# Mutating an antibody Fv against a DUF4430 protein

An asparagine in a short loop between two strands marks this site on a DUF4430 domain-containing protein from Lactobacillaceae. The binder is an antibody Fv whose heavy and light chains both reach it. Every structure and binding outcome here comes from computation, with no experiment behind it.

Target sequence: MFTIHRDISWRDNDTVFDVSKRYFQKNDIAYFSQPVNGYPYFNNISNLADSTGSRGWIYTVDCKQPTVPSSAVSVKGKSVVQWIYTAFAN

Starting Fv: VH: QVQLVQSGAEVKKPGASVKLSCKASGYTSTRYIIHWVRQAPGQSLEWLGWINMNNGDTQYSQKFQDRVTITRDTSARTSYMELSSLRSGDTAVYFCARDGFEEFEFGLAYWGKGTLVTVSS VL: DIQMTQSPDSLAVSLGERATINCKSSQSLYFNPFGKYLLAWYQQKPGQPPKVLIYWGSTRASGVPDRFSASGSGTDFTLTISSLQAADVAVYYCHQLLYDPQTFGQGTKVEIK

Modelled complex:
């Protein structure tokens, strides 16, 4: 689990994906991303990969889980991003 | 309502290039993906590539990656697709399309009317 | 590349009868983060662009009549028209969006018998 707090580097045009990528880079956290339907998506963070029908990464913004890719959610007016490795409901 | 307005029909000779446009209107977000898809007469749909209108990233079908270039002008809300070294097999209707991402609908919910490109000597 | 194979290539069905179209992918289309299949169905009439009917494997798009339904899992997907109407004469395509290059089935032409 990662908790990412807004800092001075965040821009109004940043997405949740953008601020998360910078956080992972700044803190030497290994990650891999690939597009799904053209939207960048983290499929491996800290050597924990998505596993079909099992576990993967979800995210929250100000304690609410969006229903869209993190690359589509603006950080404008937001304070906290969380990434959680958890089981998916089928 | 979201609309995708495509440029007019083109007639080209083999060896030429074509550059098609696709202008989006009817919404305020730029956080969307434009896909380019073609359909030869009597054939199925064939995906050419996408462009992320927010950051400019592209992905091309390997079949076309030597000849296709997809670009954007974000201020005009327009995507362009250029296909070079045209041959008769490139005769097709070329569509642009985008998903219904705002409703979490990843299917291609919005399509342009298509642009006919005819390649003949 | 993911192959998308539809069956049948063409289908003639009497008005009011059920039409069933199958689509098979060469790999699973399950998108683990959302627990759904990244597969869509389109209807295309002559001279028109495709119109989305179904996304996420089984979710009907807004404005699509409930005689259209879809199901499937893994690699096997089905589009059903429960009571065929004249307006349903078209070519139908399945489309996988999980892997690039995105690929379409070859199409199934539906006609009135």
């Amino acid at each position: 689990m990662f908790t990412i707090h807004r800092d001075i580097s965040w821009r109004d045009n940043d997405t949740v994906f953008d601020v998360s990528k910078r956080y992972f880079q700044k803190n030497d956290i290994a990650y891999f991303s690939q597009p799904v339907n053209g939207y960048p998506y983290f499929n491996n963070i800290s050597n924990l990969a998505d596993s079909t029908g099992s576990r993967g990464w979800i995210y929250t913004v100000d304690c609410k889980q969006p229903t869209v890719p993190s690359s589509a959610v603006s950080v404008k007016g937001k304070s906290v991003v969380q990434w959680i490795y958890t089981a998916f409901a089928n | 309502q979201v609309q995708l307005v495509q440029s007019g029909a083109e007639v080209k000779k083999p060896g030429a290039s074509v550059k098609l446009s696709c202008k989006a209107s009817g919404y305020t977000s730029t956080r969307y993906i434009i896909h380019w898809v073609r359909q030869a007469p009597g054939q199925s749909l064939e995906w050419l590539g996408w462009i992320n209108m927010n950051n400019g990233d592209t992905q091309y079908s390997q079949k076309f990656q030597d000849r296709v270039t997809i670009t954007r002008d974000t201020s005009a809300r327009t995507s362009y697709m250029e296909l070079s070294s045209l041959r008769s097999g490139d005769t097709a209707v070329y569509f642009c399309a985008r998903d219904g991402f705002e409703e979490f609908e990843f299917g291609l919910a919005y399509w342009g009317k298509g642009t006919l490109v005819t390649v003949s000597s | 590349d993911i192959q998308m194979t539809q069956s049948p290539d063409s289908l003639a069905v009497s008005l009011g009868e059920r039409a069933t179209i199958n689509c098979k992918s060469s790999q699973s289309l399950y998108f683990n983060p959302f627990g759904k299949y990244l597969l869509a169905w389109y209807q295309q009439k002559p001279g028109q662009p495709p119109k989305v009917l179904i996304y996420w494997g089984s979710t009907r798009a807004s404005g699509v009549p409930d005689r259209f339904s879809a199901s499937g899992s893994g690699t096997d997907f089905t589009l059903t028209i429960s009571s065929l109407q004249a307006a349903d004469v078209a070519v139908y395509y399945c489309h996988q969006l999980l892997y690039d290059p995105q690929t379409f089935g070859q199409g199934t032409k539906v006609e009135i018998k």

Numbering is sequential along each chain. The asparagine, target N37, accepts or donates hydrogen bonds at heavy H35, heavy D99, the heavy F106 backbone and light Q102. Each variant is compared with the parent sequence, meaning the best design so far.

## Light N32G

What happens when light N32 in CDR-L1 becomes glycine?

Predicted affinity is higher, and this variant becomes the parent sequence. The asparagine hydrogen-bonds to the backbone of target S51, G53 and R55 and rests against T52 and F88, whereas glycine only grazes G53 and F88.

Some other contacts go, including light P33 with target Y41. In exchange, heavy N52 bonds to the target G38 backbone, light F34 meets target V68 and light L97 meets target N37. Glycine may free the loop and let the Fv settle better.

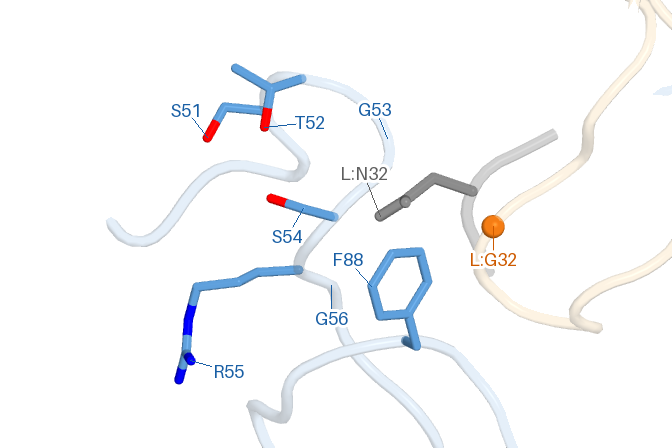
Light N32G near target S51 to G56 and F88, with the old side chain gray, the new residue orange and the target blue. The close-ups each come from a single predicted structure, whose polar contacts are dashed; the discussion ignores those that don't recur across predictions.

## Light F31Y/L98Y

How do tyrosines fare at light 31 in CDR-L1 and light 98 in CDR-L3?

By the model, this variant is less likely to bind, so it is dropped. Light Y31 lies against target V36 and Y41 as the phenylalanine does, while light Y98 loses the leucine's faint touch on V36. These small differences do not show which mutation is responsible.

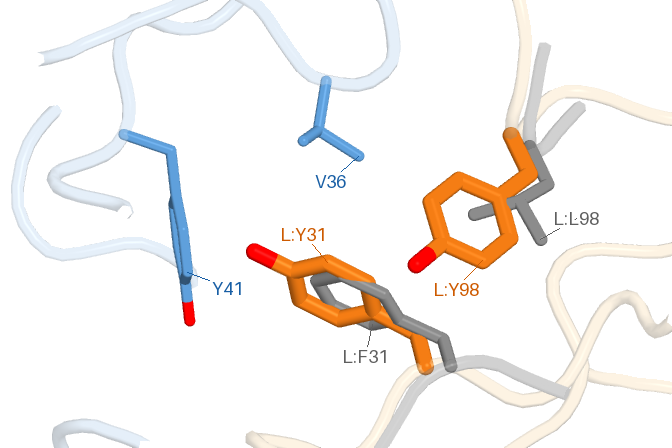
Light F31Y/L98Y with target V36 and Y41.

## Light F31L/G32S

What follows from placing leucine and serine side by side in CDR-L1?

The pair lowers predicted affinity, and the parent sequence stays. Light L31 keeps target Y41 but loses V36. Light S32 meets target D50 and hydrogen-bonds to the S51 backbone, yet heavy N52 and light L97 let go of target G38 and N37. The local gain may cost a better fit elsewhere, though the two mutations cannot be separated.

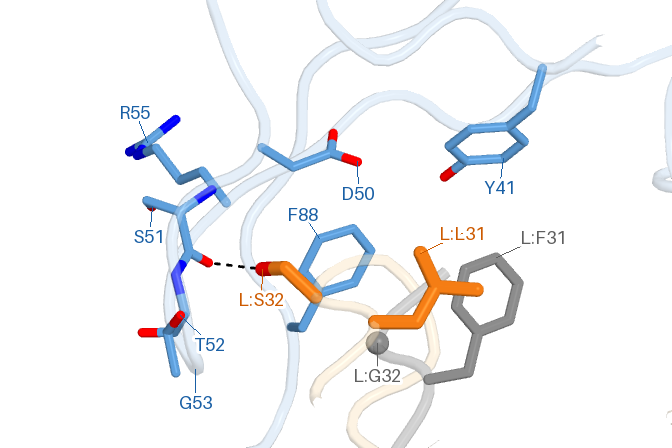
Light F31L/G32S with target Y41, D50, S51, G53 and F88.

## Heavy I33K and light P33A

What does lysine in CDR-H1 do alongside alanine in CDR-L1?

The model finds this variant far less likely to bind, and it is discarded. In the parent sequence, heavy I33 sits against target G38 and Y39, and light P33 brushes target I58. The variant cannot be placed reliably, so its contacts are unknown. A charge in a snug spot is a plausible cause, but losing the proline could also matter.

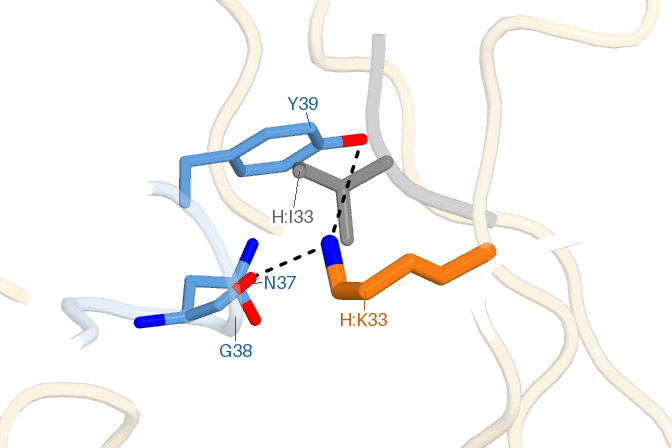
Heavy I33K with target N37, G38 and Y39.

## Heavy Y32D

Does it matter if heavy Y32 in CDR-H1 becomes aspartate?

Predicted affinity is about the same, and the tyrosine stays. Either residue only skims target Y39, which suggests a tolerant edge position. Heavy R31 shifts from target T15 to Y39, and heavy N52 loses its bond to target G38.

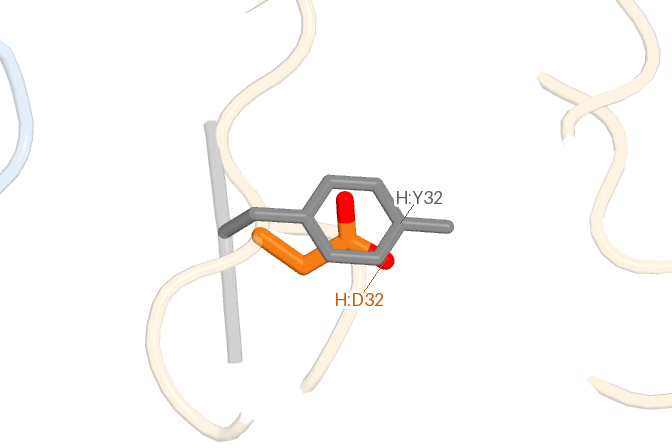
Heavy Y32D, with the old binder laid onto the new pose.

## Light G32V

How does valine compare with glycine at light 32?

It gives lower predicted affinity and is not kept. Valine presses against target T52 and F88, but heavy R31 leaves target T15 and heavy N52 loses target G38. Asparagine, serine (in a pair) and valine all trail glycine despite fuller local contact, so this loop probably benefits from flexibility or room.

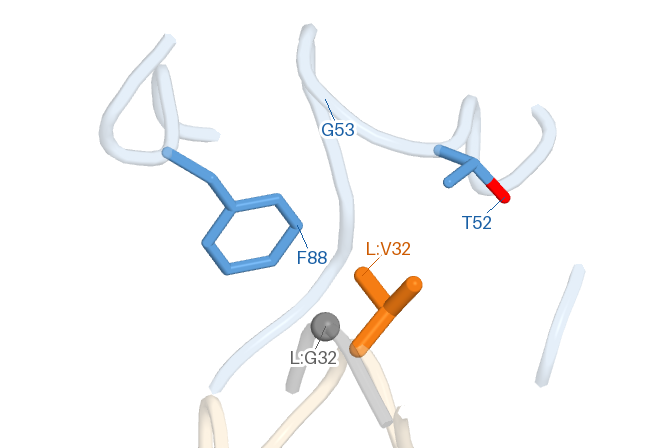
Light G32V with target T52, G53 and F88.

## Light F34Y

What comes of adding a hydroxyl to light F34 in CDR-L1?

The variant is more likely to bind, by the model, and takes over as the parent sequence. Phenylalanine contacts target Y41, T67 and V68. Tyrosine instead leans on target P69, and light P33 regains target Y41. Aromatic rings stack well on proline, and the hydroxyl may favor that placement, although no hydrogen bond from it to the target appears.

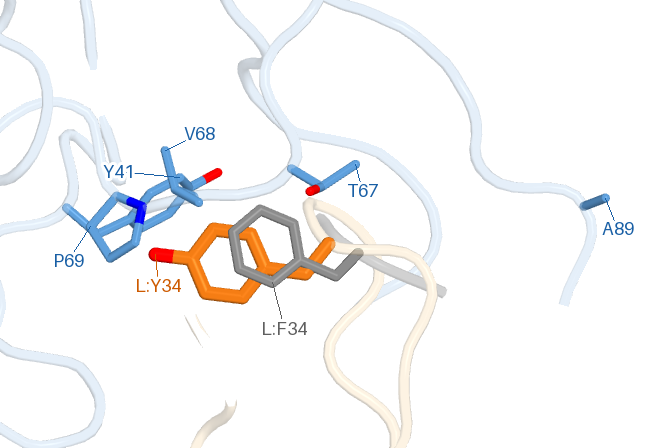
Light F34Y with target Y41, T67, V68, P69 and A89.

## Heavy D99Y

What if tyrosine replaces heavy D99 in CDR-H3?

Predicted affinity is far lower, so the aspartate remains. It both touches and hydrogen-bonds to target Y39. Tyrosine lies against target N37 and Y39 without that bond, and contacts elsewhere with target T15, N37 and N90 fall away. The spot appears to need a short hydrogen-bond acceptor.

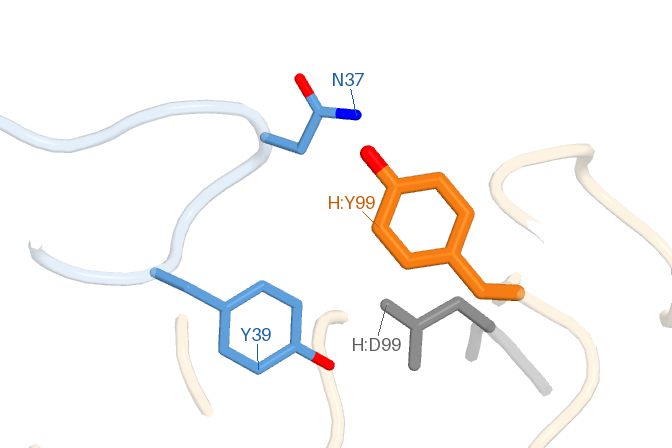
Heavy D99Y with target N37 and Y39.

## Heavy I33E

How does glutamate fare at heavy 33 in CDR-H1?

Binding becomes far less likely in the model, and the mutation is set aside. Isoleucine covers target G38 and Y39, but glutamate reaches only G38. Heavy D99 also stops nestling against Y39, and heavy N52 loses its bond to G38. Together with the lysine variant, this suggests that the position needs a nonpolar side chain.

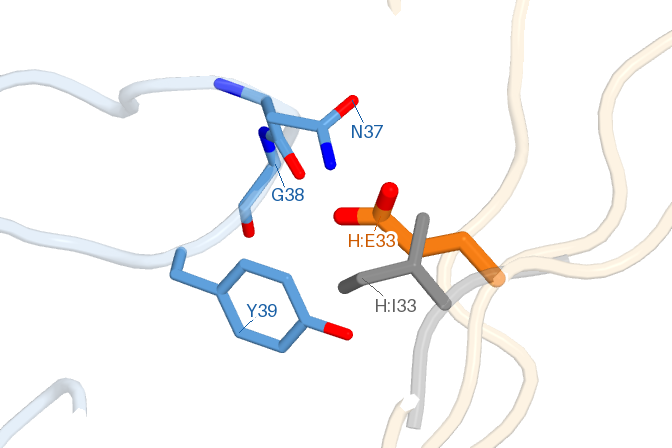
Heavy I33E with target N37, G38 and Y39.

## Light Y34M

What is the effect of methionine at light 34?

Predicted affinity drops sharply, and the parent sequence keeps its tyrosine. Methionine touches target T67 instead of P69, and heavy R31 loses target T15. A flexible chain seems a poor substitute for a flat ring here.

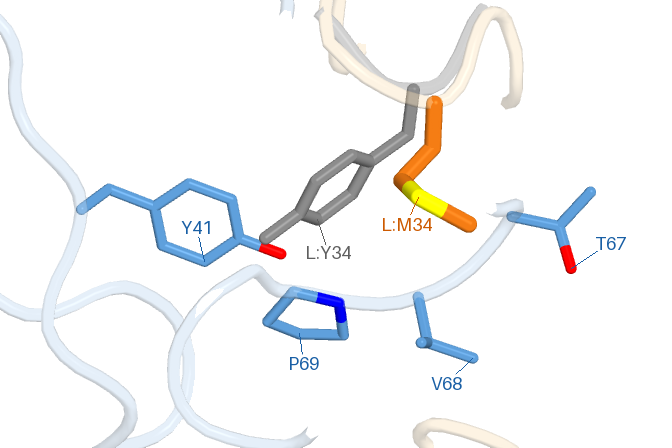
Light Y34M with target Y41, T67, V68 and P69.

## Light F31W

What happens with tryptophan at light 31?

This variant is far less likely to bind, by the model, and goes no further. Both rings contact target V36 and Y41, while light Y30 moves from target N90 to G53. The contacts do not explain so large a loss, though the extra bulk may strain CDR-L1.

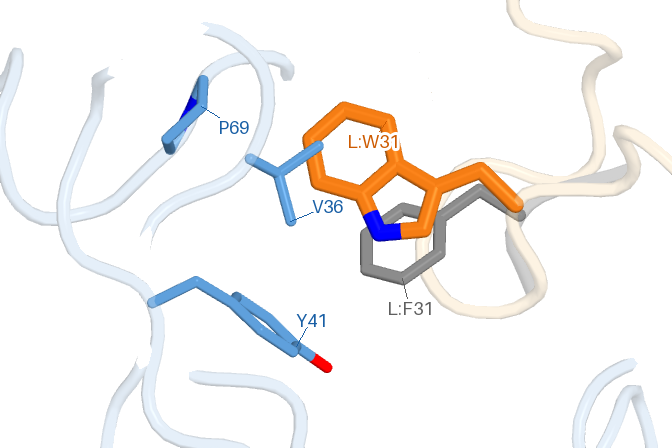
Light F31W with target V36, Y41 and P69.

## Heavy F104E/F106W

What if these CDR-H3 phenylalanines become glutamate and tryptophan?

Predicted affinity hardly moves, and neither mutation is kept. Heavy E104 holds target V68, gives up A72 and hydrogen-bonds to T67. Heavy W106 holds target P69, gives up N37 and Y39, and bonds to the T67 backbone. Heavy F101 gains target V68 and P69 as light Y34 loses P69. The gains and losses may simply cancel.

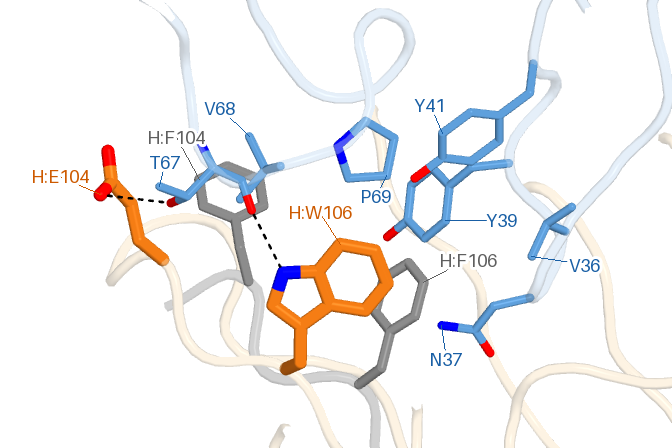
Heavy F104E/F106W with target N37, Y39, T67, V68 and P69.

## Heavy F101E and light Y37N

How does the Fv respond to glutamate in CDR-H3 with asparagine in CDR-L1?

Together they raise predicted affinity, and both enter the parent sequence. Heavy F101 rests on target Y39 and A72, whereas the glutamate makes no lasting contact. Light 37 has none before or after. The contacts leave the gain unexplained, and neither mutation can be credited alone.

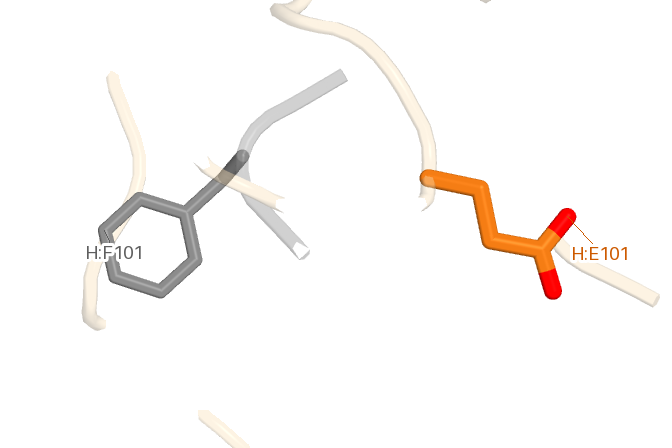
Heavy F101E, with the old binder superimposed on the new pose.

## Heavy E103V

What does valine do in place of heavy E103 in CDR-H3?

The model rates binding about as likely as before, so the glutamate stays. It has no stable contact with the target, and valine merely brushes target V68, probably too lightly to matter.

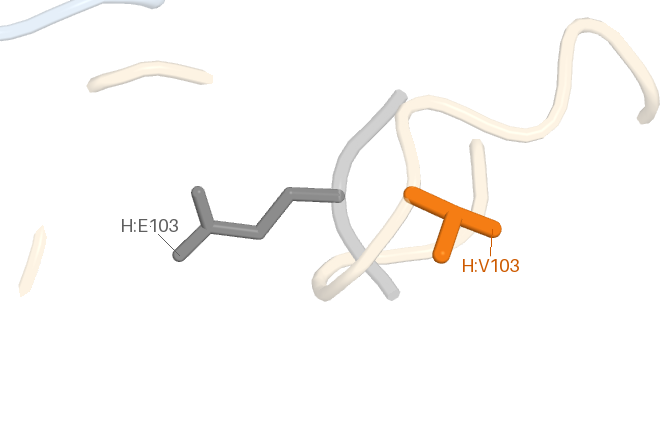
Heavy E103V, with the old binder overlaid on the new pose.

## Heavy F104Y

How does tyrosine compare with phenylalanine at heavy 104 in CDR-H3?

Predicted affinity is essentially unchanged, and the parent sequence stands. Tyrosine keeps target V68 and A72 and adds Y39 and P69, but the wider contact brings no computed advantage.

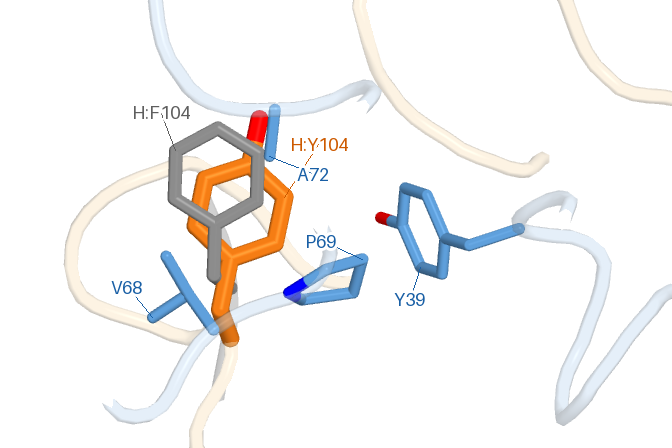
Heavy F104Y with target Y39, V68, P69 and A72.

## Heavy F101E with light N32G/F34Y/Y37N

Which design comes out best overall?

The Fv with these four mutations has far higher predicted affinity than the starting design, and its interface is modelled with confidence.

Final Fv: VH: QVQLVQSGAEVKKPGASVKLSCKASGYTSTRYIIHWVRQAPGQSLEWLGWINMNNGDTQYSQKFQDRVTITRDTSARTSYMELSSLRSGDTAVYFCARDGEEEFEFGLAYWGKGTLVTVSS VL: DIQMTQSPDSLAVSLGERATINCKSSQSLYFGPYGKNLLAWYQQKPGQPPKVLIYWGSTRASGVPDRFSASGSGTDFTLTISSLQAADVAVYYCHQLLYDPQTFGQGTKVEIK

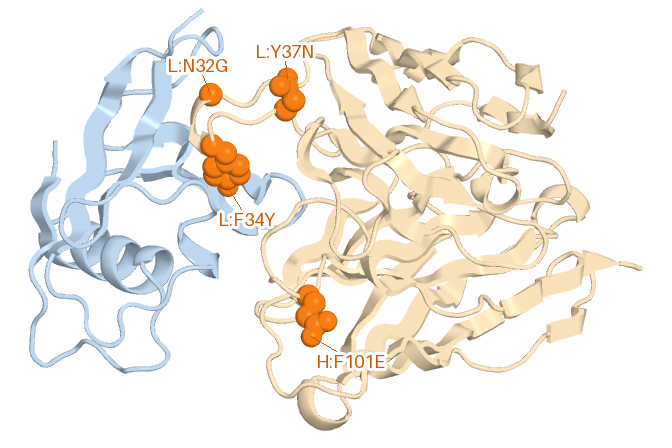
The final complex, with the target pale blue, the binder pale orange and the mutated side chains as orange spheres.

What does this target want from a binder?

The predictions favor a close grip on target N37, G38 and Y39. Polar heavy H35 and light Q102 hydrogen-bond to N37, heavy N52 to the G38 backbone and the short, acidic heavy D99 to Y39. Hydrophobic heavy I33, W50 and F106 surround the same stretch.

In CDR-L1, they favor phenylalanine at light 31 against target V36 and Y41, glycine at light 32, and tyrosine at light 34 against target V68 and P69. Heavy E101 and light N37 are favored as a pair, while heavy 32, 103 and 104 tolerate the replacements tried.

The predictions argue against charge at heavy 33, a bulky ring at heavy 99, tryptophan at light 31, methionine at light 34 and adding a side chain at light 32. Extra contacts alone do not reliably raise predicted affinity.